Target, the Bowman-Birk type proteinase inhibitor of soybean: DDESSKPCCDQCACTKSNPPQCRCSDMRLNSCHSACKSCICALSYPAQCFCVDITDFCYEPCKPSEDDKEN

Starting design, an 87-residue minibinder: NNKFKSEKKRKEMIRMIDELLRIVYKDKKKVKRKFKKLVKFAEKNASEKAKETISKFIELISFFIGVVFSPSIIYKILKVFKDYVEN

The two are predicted to dock like this:
Amino acid sequence: DDESSKPCCDQCACTKSNPPQCRCSDMRLNSCHSACKSCICALSYPAQCFCVDITDFCYEPCKPSEDDKEN
Amino acid sequence: NNKFKSEKKRKEMIRMIDELLRIVYKDKKKVKRKFKKLVKFAEKNASEKAKETISKFIELISFFIGVVFSPSIIYKILKVFKDYVEN
């Protein structure tokens, strides 16, 4: 019942430390994903938002990455 | 809007962001140097109401400048930051 609200990230980057410090750079419209604790937005229409959480992992990709017919 | 201490300071911030946008694909070293100047300007001139949000944009941009220098990601974040400052 929350497939569209599931946390995911297409553009994740991490430090090389152990544990890694990772951030997602995806821009989302109007809100951040459901697990985001710190969300910043520019208040345009629609709002443009970034989740600025630091995690020790990357969420799974939002878009299908395997064996896709076209973009 | 009152995100900076004066309208003149807000417009100067926009000019600094625009300069970064023009060079992000051209000169990594210049991007880092000019971003440091932008950070100091923002620390001095952001209004109380906007300091927290501006700081978070800066932290995000700094991460992608320092950890993985990706012009496309930095450009994207800067465009949204500019929109935030403008509106």
């Amino acid at each position: 019942d929350d497939e569209s609200s599931k946390p995911c990230c297409d553009q994740c980057a991490c430090t090389k430390s152990n544990p890694p410090q990772c951030r997602c750079s995806d821009m989302r419209l109007n809100s951040c994903h459901s697990a985001c604790k710190s969300c910043i937005c520019a208040l345009s229409y629609p709002a443009q938002c970034f989740c600025v959480d630091i995690t020790d992992f990357c969420y799974e990709p939002c878009k299908p990455s395997e064996d896709d017919k076209e973009n | 809007n009152n995100k900076f201490k004066s309208e003149k300071k807000r417009k100067e911030m926009i000019r600094m962001i625009d300069e970064l946008l023009r060079i992000v694909y051209k000169d990594k070293k210049k991007v880092k140097r000019k971003f440091k100047k932008l950070v100091k300007f923002a620390e001095k001139n952001a209004s109380e109401k906007a300091k927290e949000t501006i700081s978070k944009f800066i932290e995000l941009i700094s991460f992608f400048i320092g950890v993985v220098f990706s012009p496309s990601i930095i450009y994207k974040i800067l465009k949204v930051f500019k929109d935030y400052v403008e509106n």

The target site spans strands and loops, with a hydrophobic patch (Ile40, Ala42, Phe50, Val52) and a more polar stretch around Thr15, Arg23 and Ser25. The binder meets it with helices 3 and 4.

The structures here are computed rather than measured, so every effect on binding is a prediction too. Each mutant is built from and compared with the incumbent, the best design so far. Edited residues are always the binder's, and those they touch are the target's.

## Mutant 1

Q: Valine 67 to methionine changes a helix 3 contact with Thr15, and aspartate 83 to threonine changes helix 4's hydrogen-bond partner for Gln48. Does predicted binding match, exceed or trail the incumbent's?

A: It roughly matches, so neither edit is kept. Met67 additionally reaches Ala13 and Cys14, while Thr83 trades the bond for contact with Ala42. Gains and losses may cancel.

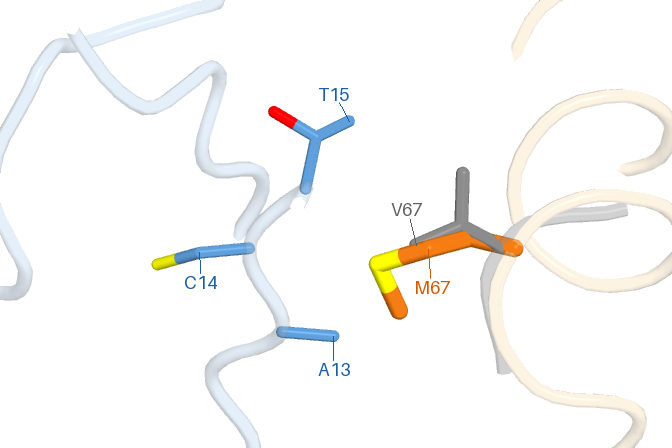
Valine 67 to methionine beside target Ala13, Cys14 and Thr15, with the old side chain gray, the new orange and the target blue. The close-ups each come from a single predicted structure, whose polar contacts are dashed; some don't hold up in repeat predictions, and the text doesn't count them.

## Mutant 2

Q: Binder Lys56 hydrogen-bonds to Ser38 and touches Ile40 and Val52, while Ile73 rests on Ser25. Would lysine 56 to histidine with isoleucine 73 to alanine change the grip?

A: Yes, the predicted grip loosens greatly. His56 keeps the packing but loses the bond, and Ala73 only grazes Ser25. Both may be too short.

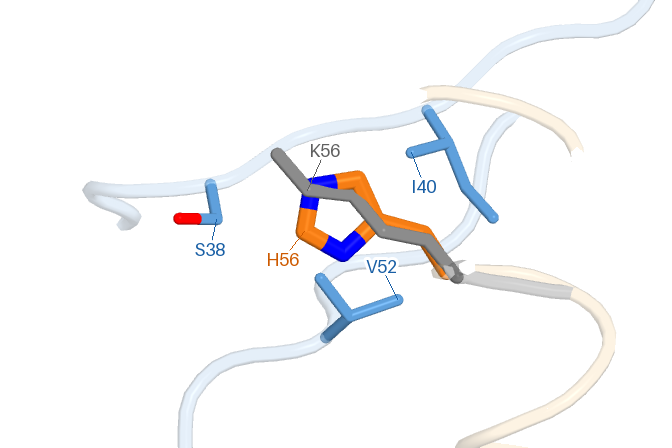
Lysine 56 to histidine beside target Ser38, Ile40 and Val52.

## Mutant 3

Q: Phenylalanine 57 to tyrosine and leucine 60 to alanine alter helix 3 where it covers Ile40, Phe50 and Val52. With arginine 33 to lysine and threonine 53 to glutamate outside the interface, is the complex stronger or weaker?

A: Far weaker in prediction, with no reliable binding arrangement. Adding a hydroxyl and removing bulk probably suits this oily patch poorly.

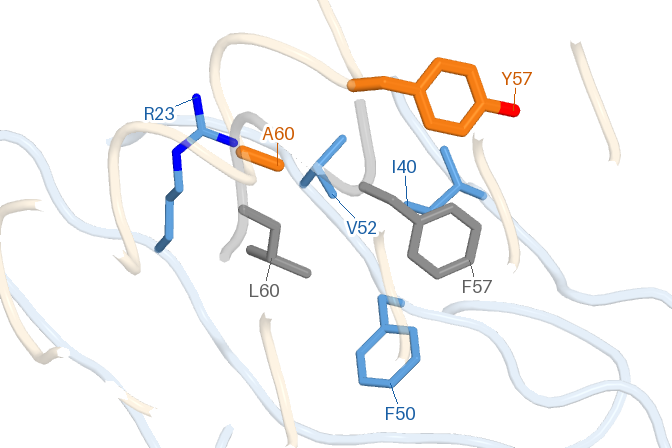
Leucine 60 to alanine and phenylalanine 57 to tyrosine near target Ile40, Phe50 and Val52.

## Mutant 4

Q: Binder Phe57 lies against Ile40 and Phe50, while Val31, in helix 2, has no regular partner. How does binding fare with phenylalanine 57 to tryptophan and valine 31 to leucine?

A: Predicted binding improves, making this the incumbent. Trp57 keeps both contacts and adds Cys41. Since Leu31 stays off the target, the likelier cause is the larger ring covering more of the patch.

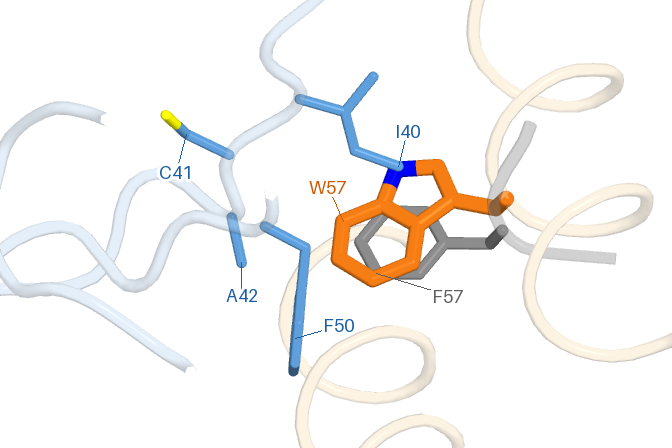
Phenylalanine 57 to tryptophan beside target Ile40, Cys41 and Phe50.

## Mutant 5

Q: Serine 70 to methionine changes an unengaged loop residue, and aspartate 83 to leucine replaces Gln48's bonding partner. Which way does affinity move?

A: Predicted affinity rises, and both edits carry forward. Met70 merely brushes Ala13, as Leu83 does Ala42 and Gln48. Contacts explain little, though shedding a charge at the interface may help.

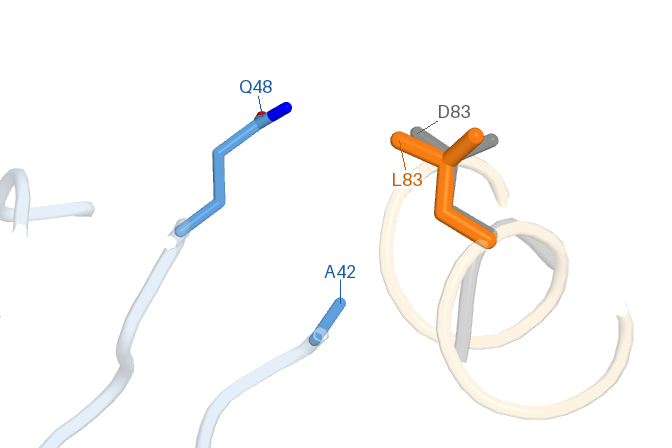
Aspartate 83 to leucine beside target Ala42 and Gln48.

## Mutant 6

Q: Binder Glu59 forms a salt bridge with Arg23, Val67 grazes Thr15, Ile73 touches Ser25, and Glu52 is unengaged. How do glutamate 52 to aspartate, glutamate 59 to serine, valine 67 to aspartate and isoleucine 73 to threonine compare with the incumbent?

A: They exceed its predicted binding, and all are kept. Ser59 hydrogen-bonds to Arg23, Asp67 meets Thr15, Thr73 skims Gln11 and Ser25, and binder Phe63 gains Gln21. Small polar residues may suit this polar stretch, but no single edit can take credit.

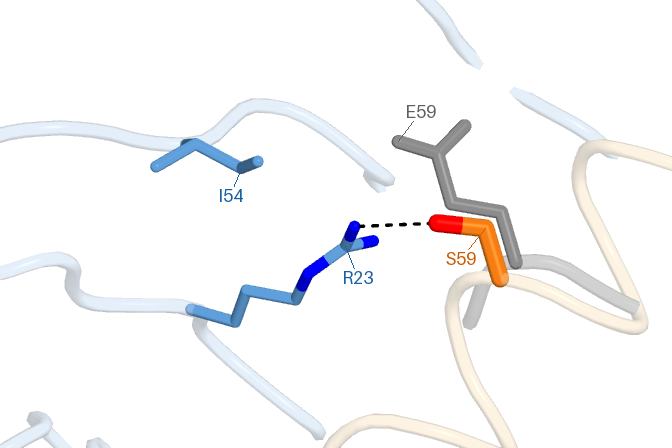
Glutamate 59 to serine beside target Arg23 and Ile54.

## Mutant 7

Q: Binder Phe63 spans Ala13, Cys14, Thr15, Gln21 and Arg23, while Val80 touches Gln48 and Phe50. Would phenylalanine 63 to tryptophan with valine 80 to arginine change the grip?

A: Yes, the modelled grip loosens sharply, despite new hydrogen bonds from Trp63 to Ala13's backbone and Arg80 to Gln48. Crowding, or a charge beside target Phe50, may outweigh them.

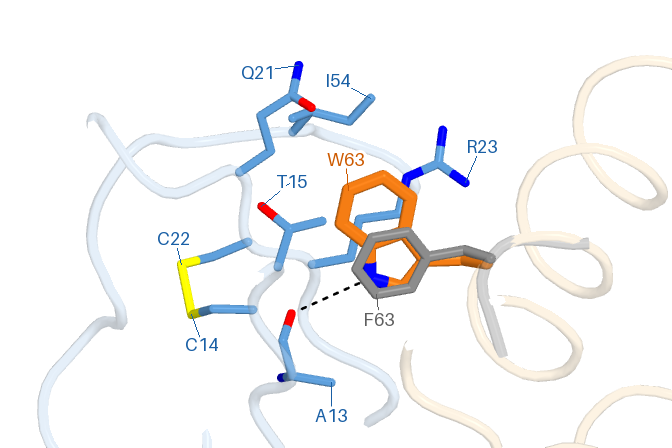
Phenylalanine 63 to tryptophan among target Ala13, Thr15, Gln21 and Arg23.

## Mutant 8

Q: Binder Lys76 bonds to Ser25's backbone and, like Val80, touches Phe50. Tyr84 meets Ala42, and Asn87 brushes Leu43 and Ser44. Do lysine 76 to glutamine, valine 80 to threonine, tyrosine 84 to isoleucine and asparagine 87 to threonine strengthen or weaken the complex?

A: They are predicted to weaken it greatly. Gln76 loses the backbone bond, Thr80 bonds to Gln48, and Ile84 still meets Ala42. Poorer hydrophobic cover for target Phe50 may contribute.

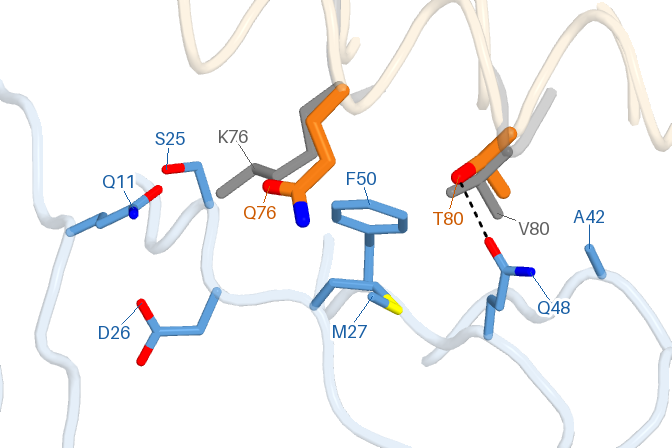
Valine 80 to threonine and lysine 76 to glutamine near target Ser25, Gln48 and Phe50.

## Mutant 9

Q: Leucine 60 to valine alters a contact with Phe50 and Val52, and lysine 76 to threonine one with Ser25 and Phe50. What is the binding outcome?

A: Predicted binding is about unchanged, and the incumbent stays. Val60 keeps only Val52, and Thr76 hardly reaches Phe50, suggesting that the lysine's backbone bond is dispensable.

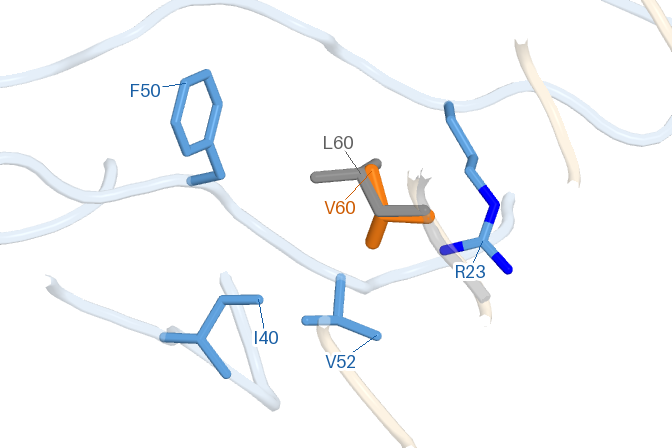
Leucine 60 to valine near target Phe50 and Val52.

## Mutant 10

Q: Tryptophan 57 to tyrosine and valine 80 to isoleucine change two partners of target Phe50. Adding tyrosine 25 to lysine and lysine 49 to aspartate, both outside the interface, where does affinity go?

A: Predicted affinity drops steeply, and no dependable complex emerges. Tyr57 is a suspect, as in mutant 3, but neither mutant isolates it.

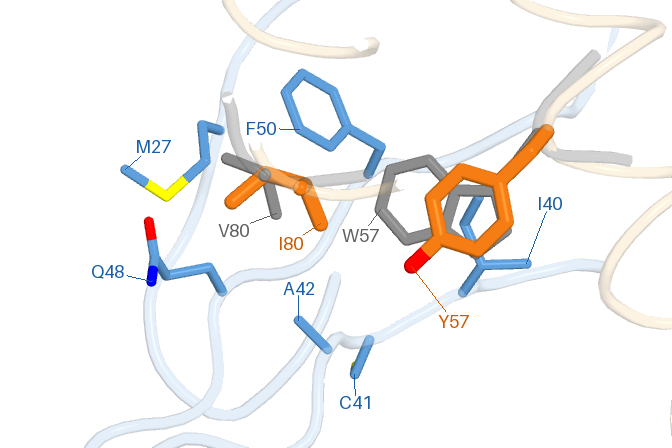
Valine 80 to isoleucine and tryptophan 57 to tyrosine near target Ile40, Gln48 and Phe50.

## Mutant 11

Q: Binder Gly66 has no partner, and Leu83 skims Ala42 and Gln48. Does glycine 66 to glutamate with leucine 83 to asparagine match, exceed or trail the incumbent?

A: It roughly matches in predicted binding and is set aside. Glu66 stays unengaged, while Asn83 touches Ala42 and bonds to Gln48 without evident benefit.

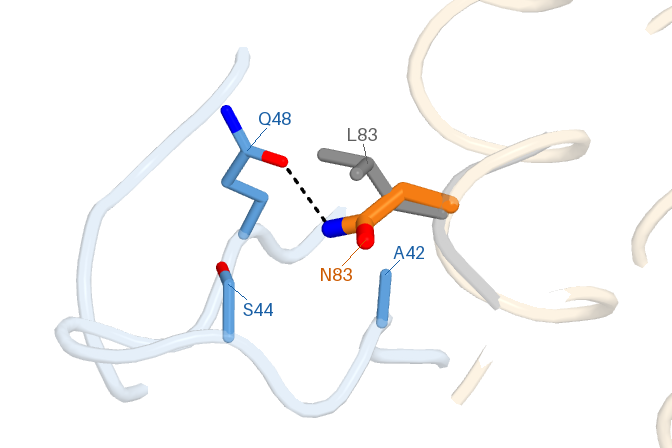
Leucine 83 to asparagine beside target Ala42, Ser44 and Gln48.

## Mutant 12

Q: Binder Trp57 and Ile77 share Phe50, Ser59 bonds to Arg23, and Val68 skims Ala13 through Thr15. Would tryptophan 57 to phenylalanine, serine 59 to aspartate, valine 68 to glycine and isoleucine 77 to methionine change the grip?

A: Yes, the predicted grip loosens. Met77 touches Ser25 and Phe50, but Phe57 holds only Ile40, Asp59 scarcely meets Arg23, and Gly68 loses touch. The smaller ring plausibly contributes.

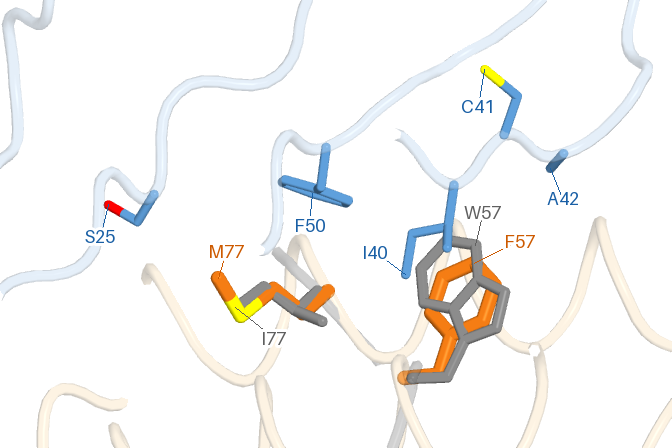
Tryptophan 57 to phenylalanine and isoleucine 77 to methionine near target Ser25, Ile40 and Phe50.

## Mutant 13

Q: Tryptophan 57 to phenylalanine on the hydrophobic patch and serine 59 to aspartate by Arg23 now join leucine 83 to aspartate by Gln48 and the noncontacting arginine 15 to lysine. Is the complex stronger or weaker?

A: The modelled complex is far weaker, although Asp59 forms a salt bridge with Arg23 and Asp83 bonds to Ser44 and Gln48. These may not repay the lost ring packing and the cost of stripping water from charges.

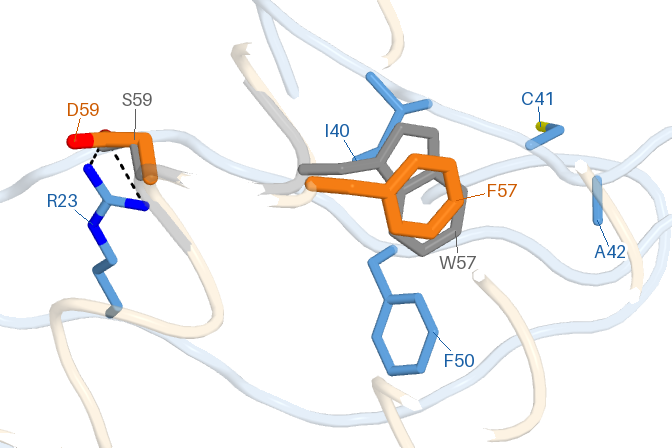
Tryptophan 57 to phenylalanine and serine 59 to aspartate near target Arg23, Ile40 and Phe50.

## Mutant 14

Q: How does binding respond to aspartate 67 to valine, against Thr15, with leucine 83 to asparagine, near Ala42 and Gln48?

A: Computed binding hardly changes, so the incumbent stands. Val67 still touches Thr15, suggesting that charge is unnecessary there. Asn83 bonds to the same partners as Asp83 in mutant 13, hinting that neutrality matters at this position.

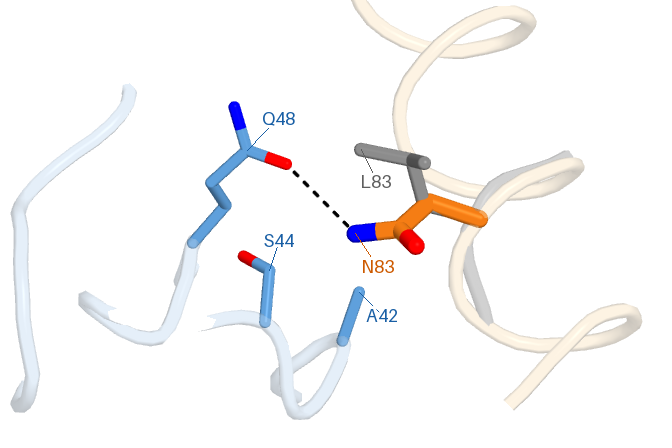
Leucine 83 to asparagine near target Ala42, Ser44 and Gln48.

## Mutant 15

Q: The edits are leucine 60 to isoleucine by Phe50, phenylalanine 63 to glutamate across Ala13 and Arg23, threonine 73 to histidine near Ser25, and leucine 83 to tyrosine near Gln48. Which way does affinity shift?

A: Predicted affinity falls sharply, and the binder shifts position. Glu63 pairs with Arg23 and His73 bonds to the target backbone, but binder Lys56 and Trp57 leave Ile40. Losing the ring at 63 may unseat the interface.

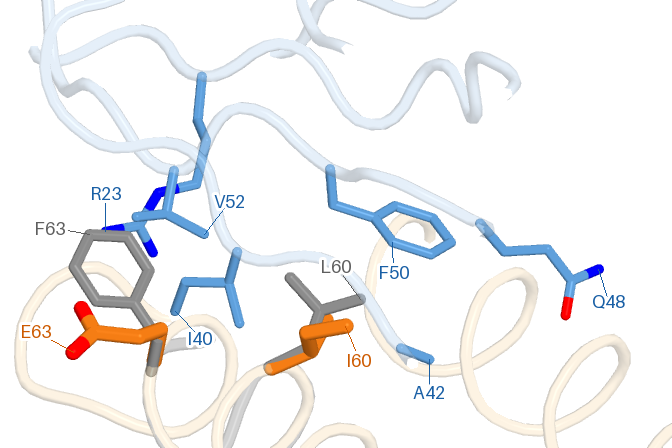
Phenylalanine 63 to glutamate and leucine 60 to isoleucine near target Arg23, Ile40 and Phe50, with the old binder overlaid on the new pose.

## Mutant 16

Q: Leucine 60 to valine, isoleucine 77 to tryptophan and valine 80 to leucine all alter partners of Phe50. With phenylalanine 63 to aspartate, over Ala13 and Arg23, does binding match, exceed or trail the incumbent's?

A: Predicted binding trails far behind, with no trustworthy placement. Val60 is tolerated in mutant 9, so the missing ring or crowding around target Phe50 seems likelier to blame.

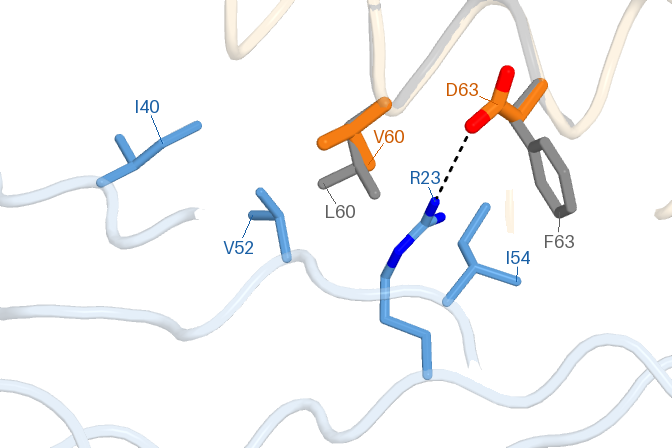
Phenylalanine 63 to aspartate and leucine 60 to valine near target Arg23 and Val52, with the old binder overlaid on the new pose.

## Mutant 17

Q: Binder Ser59 bonds to Arg23, and Met70 brushes Ala13. Would serine 59 to aspartate with methionine 70 to serine change the grip?

A: No, the predicted grip is similar, and the incumbent remains. Asp59 only grazes Arg23, and Ser70 is unengaged. This points toward Leu83 as the useful edit in mutant 5.

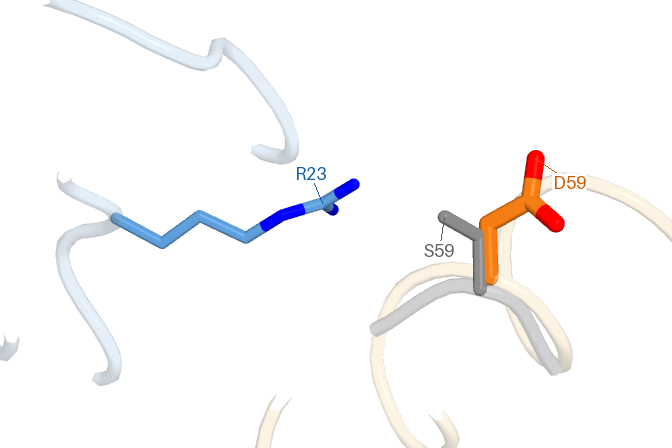
Serine 59 to aspartate beside target Arg23.

## Mutant 18

Q: Threonine 73 to isoleucine, near Gln11 and Ser25, and leucine 83 to aspartate, near Ala42 and Gln48, restore two starting residues. Do they strengthen or weaken the complex?

A: They weaken it greatly in prediction. Ile73 rests on Ser25 and Asp83 bonds to Gln48, while binder Lys76 loses Ser25 and Phe50. The charge at 83 is again suspect, though Ile73 may share the blame.

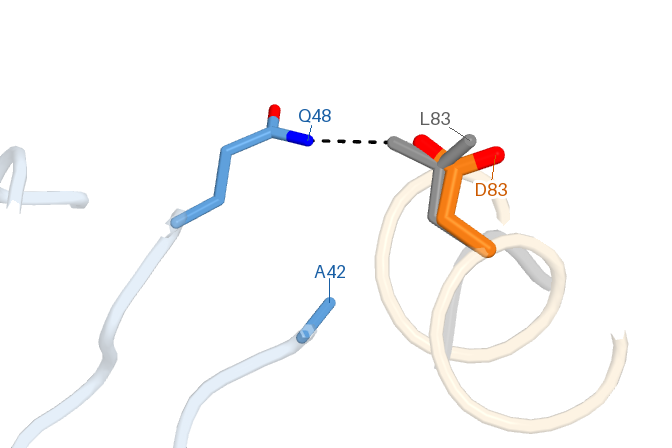
Leucine 83 to aspartate beside target Ala42 and Gln48.

## What this target wants

The best design is mutant 6, which includes the edits of mutants 4 and 5 and is predicted to bind far better than the start.

Final sequence: NNKFKSEKKRKEMIRMIDELLRIVYKDKKKLKRKFKKLVKFAEKNASEKAKDTISKWISLISFFIGDVFMPSTIYKILKVFKLYVEN

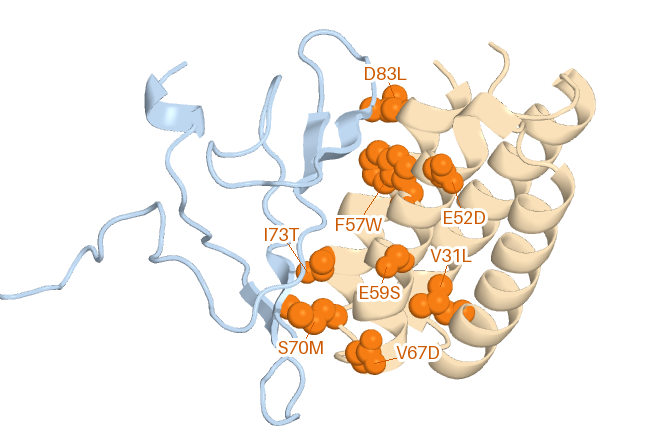
The final complex, with the target pale blue, the binder pale orange and side chains that differ from the start as orange spheres.

The predictions favor two aromatic anchors on binder helix 3: tryptophan at 57, over target Ile40, Cys41 and Phe50, and phenylalanine at 63, across target Ala13 and Arg23. Binder Leu60, Ile77 and Val80 complete a hydrophobic collar around target Phe50. Binder Lys56 bonds to Ser38, while Phe64 and Tyr84 cover Ala13 and Ala42 respectively.

At the binder's edges, the predictions favor small polar residues at 59 and 73 and neutral leucine or asparagine at 83, with more latitude at 67, 70 and 76. They argue against tyrosine at 57, acids at 63 or 83, and replacing Val80, although every such edit comes mixed with others. Extra hydrogen bonds and salt bridges repeatedly accompany weaker predicted binding, so preserve the packing first.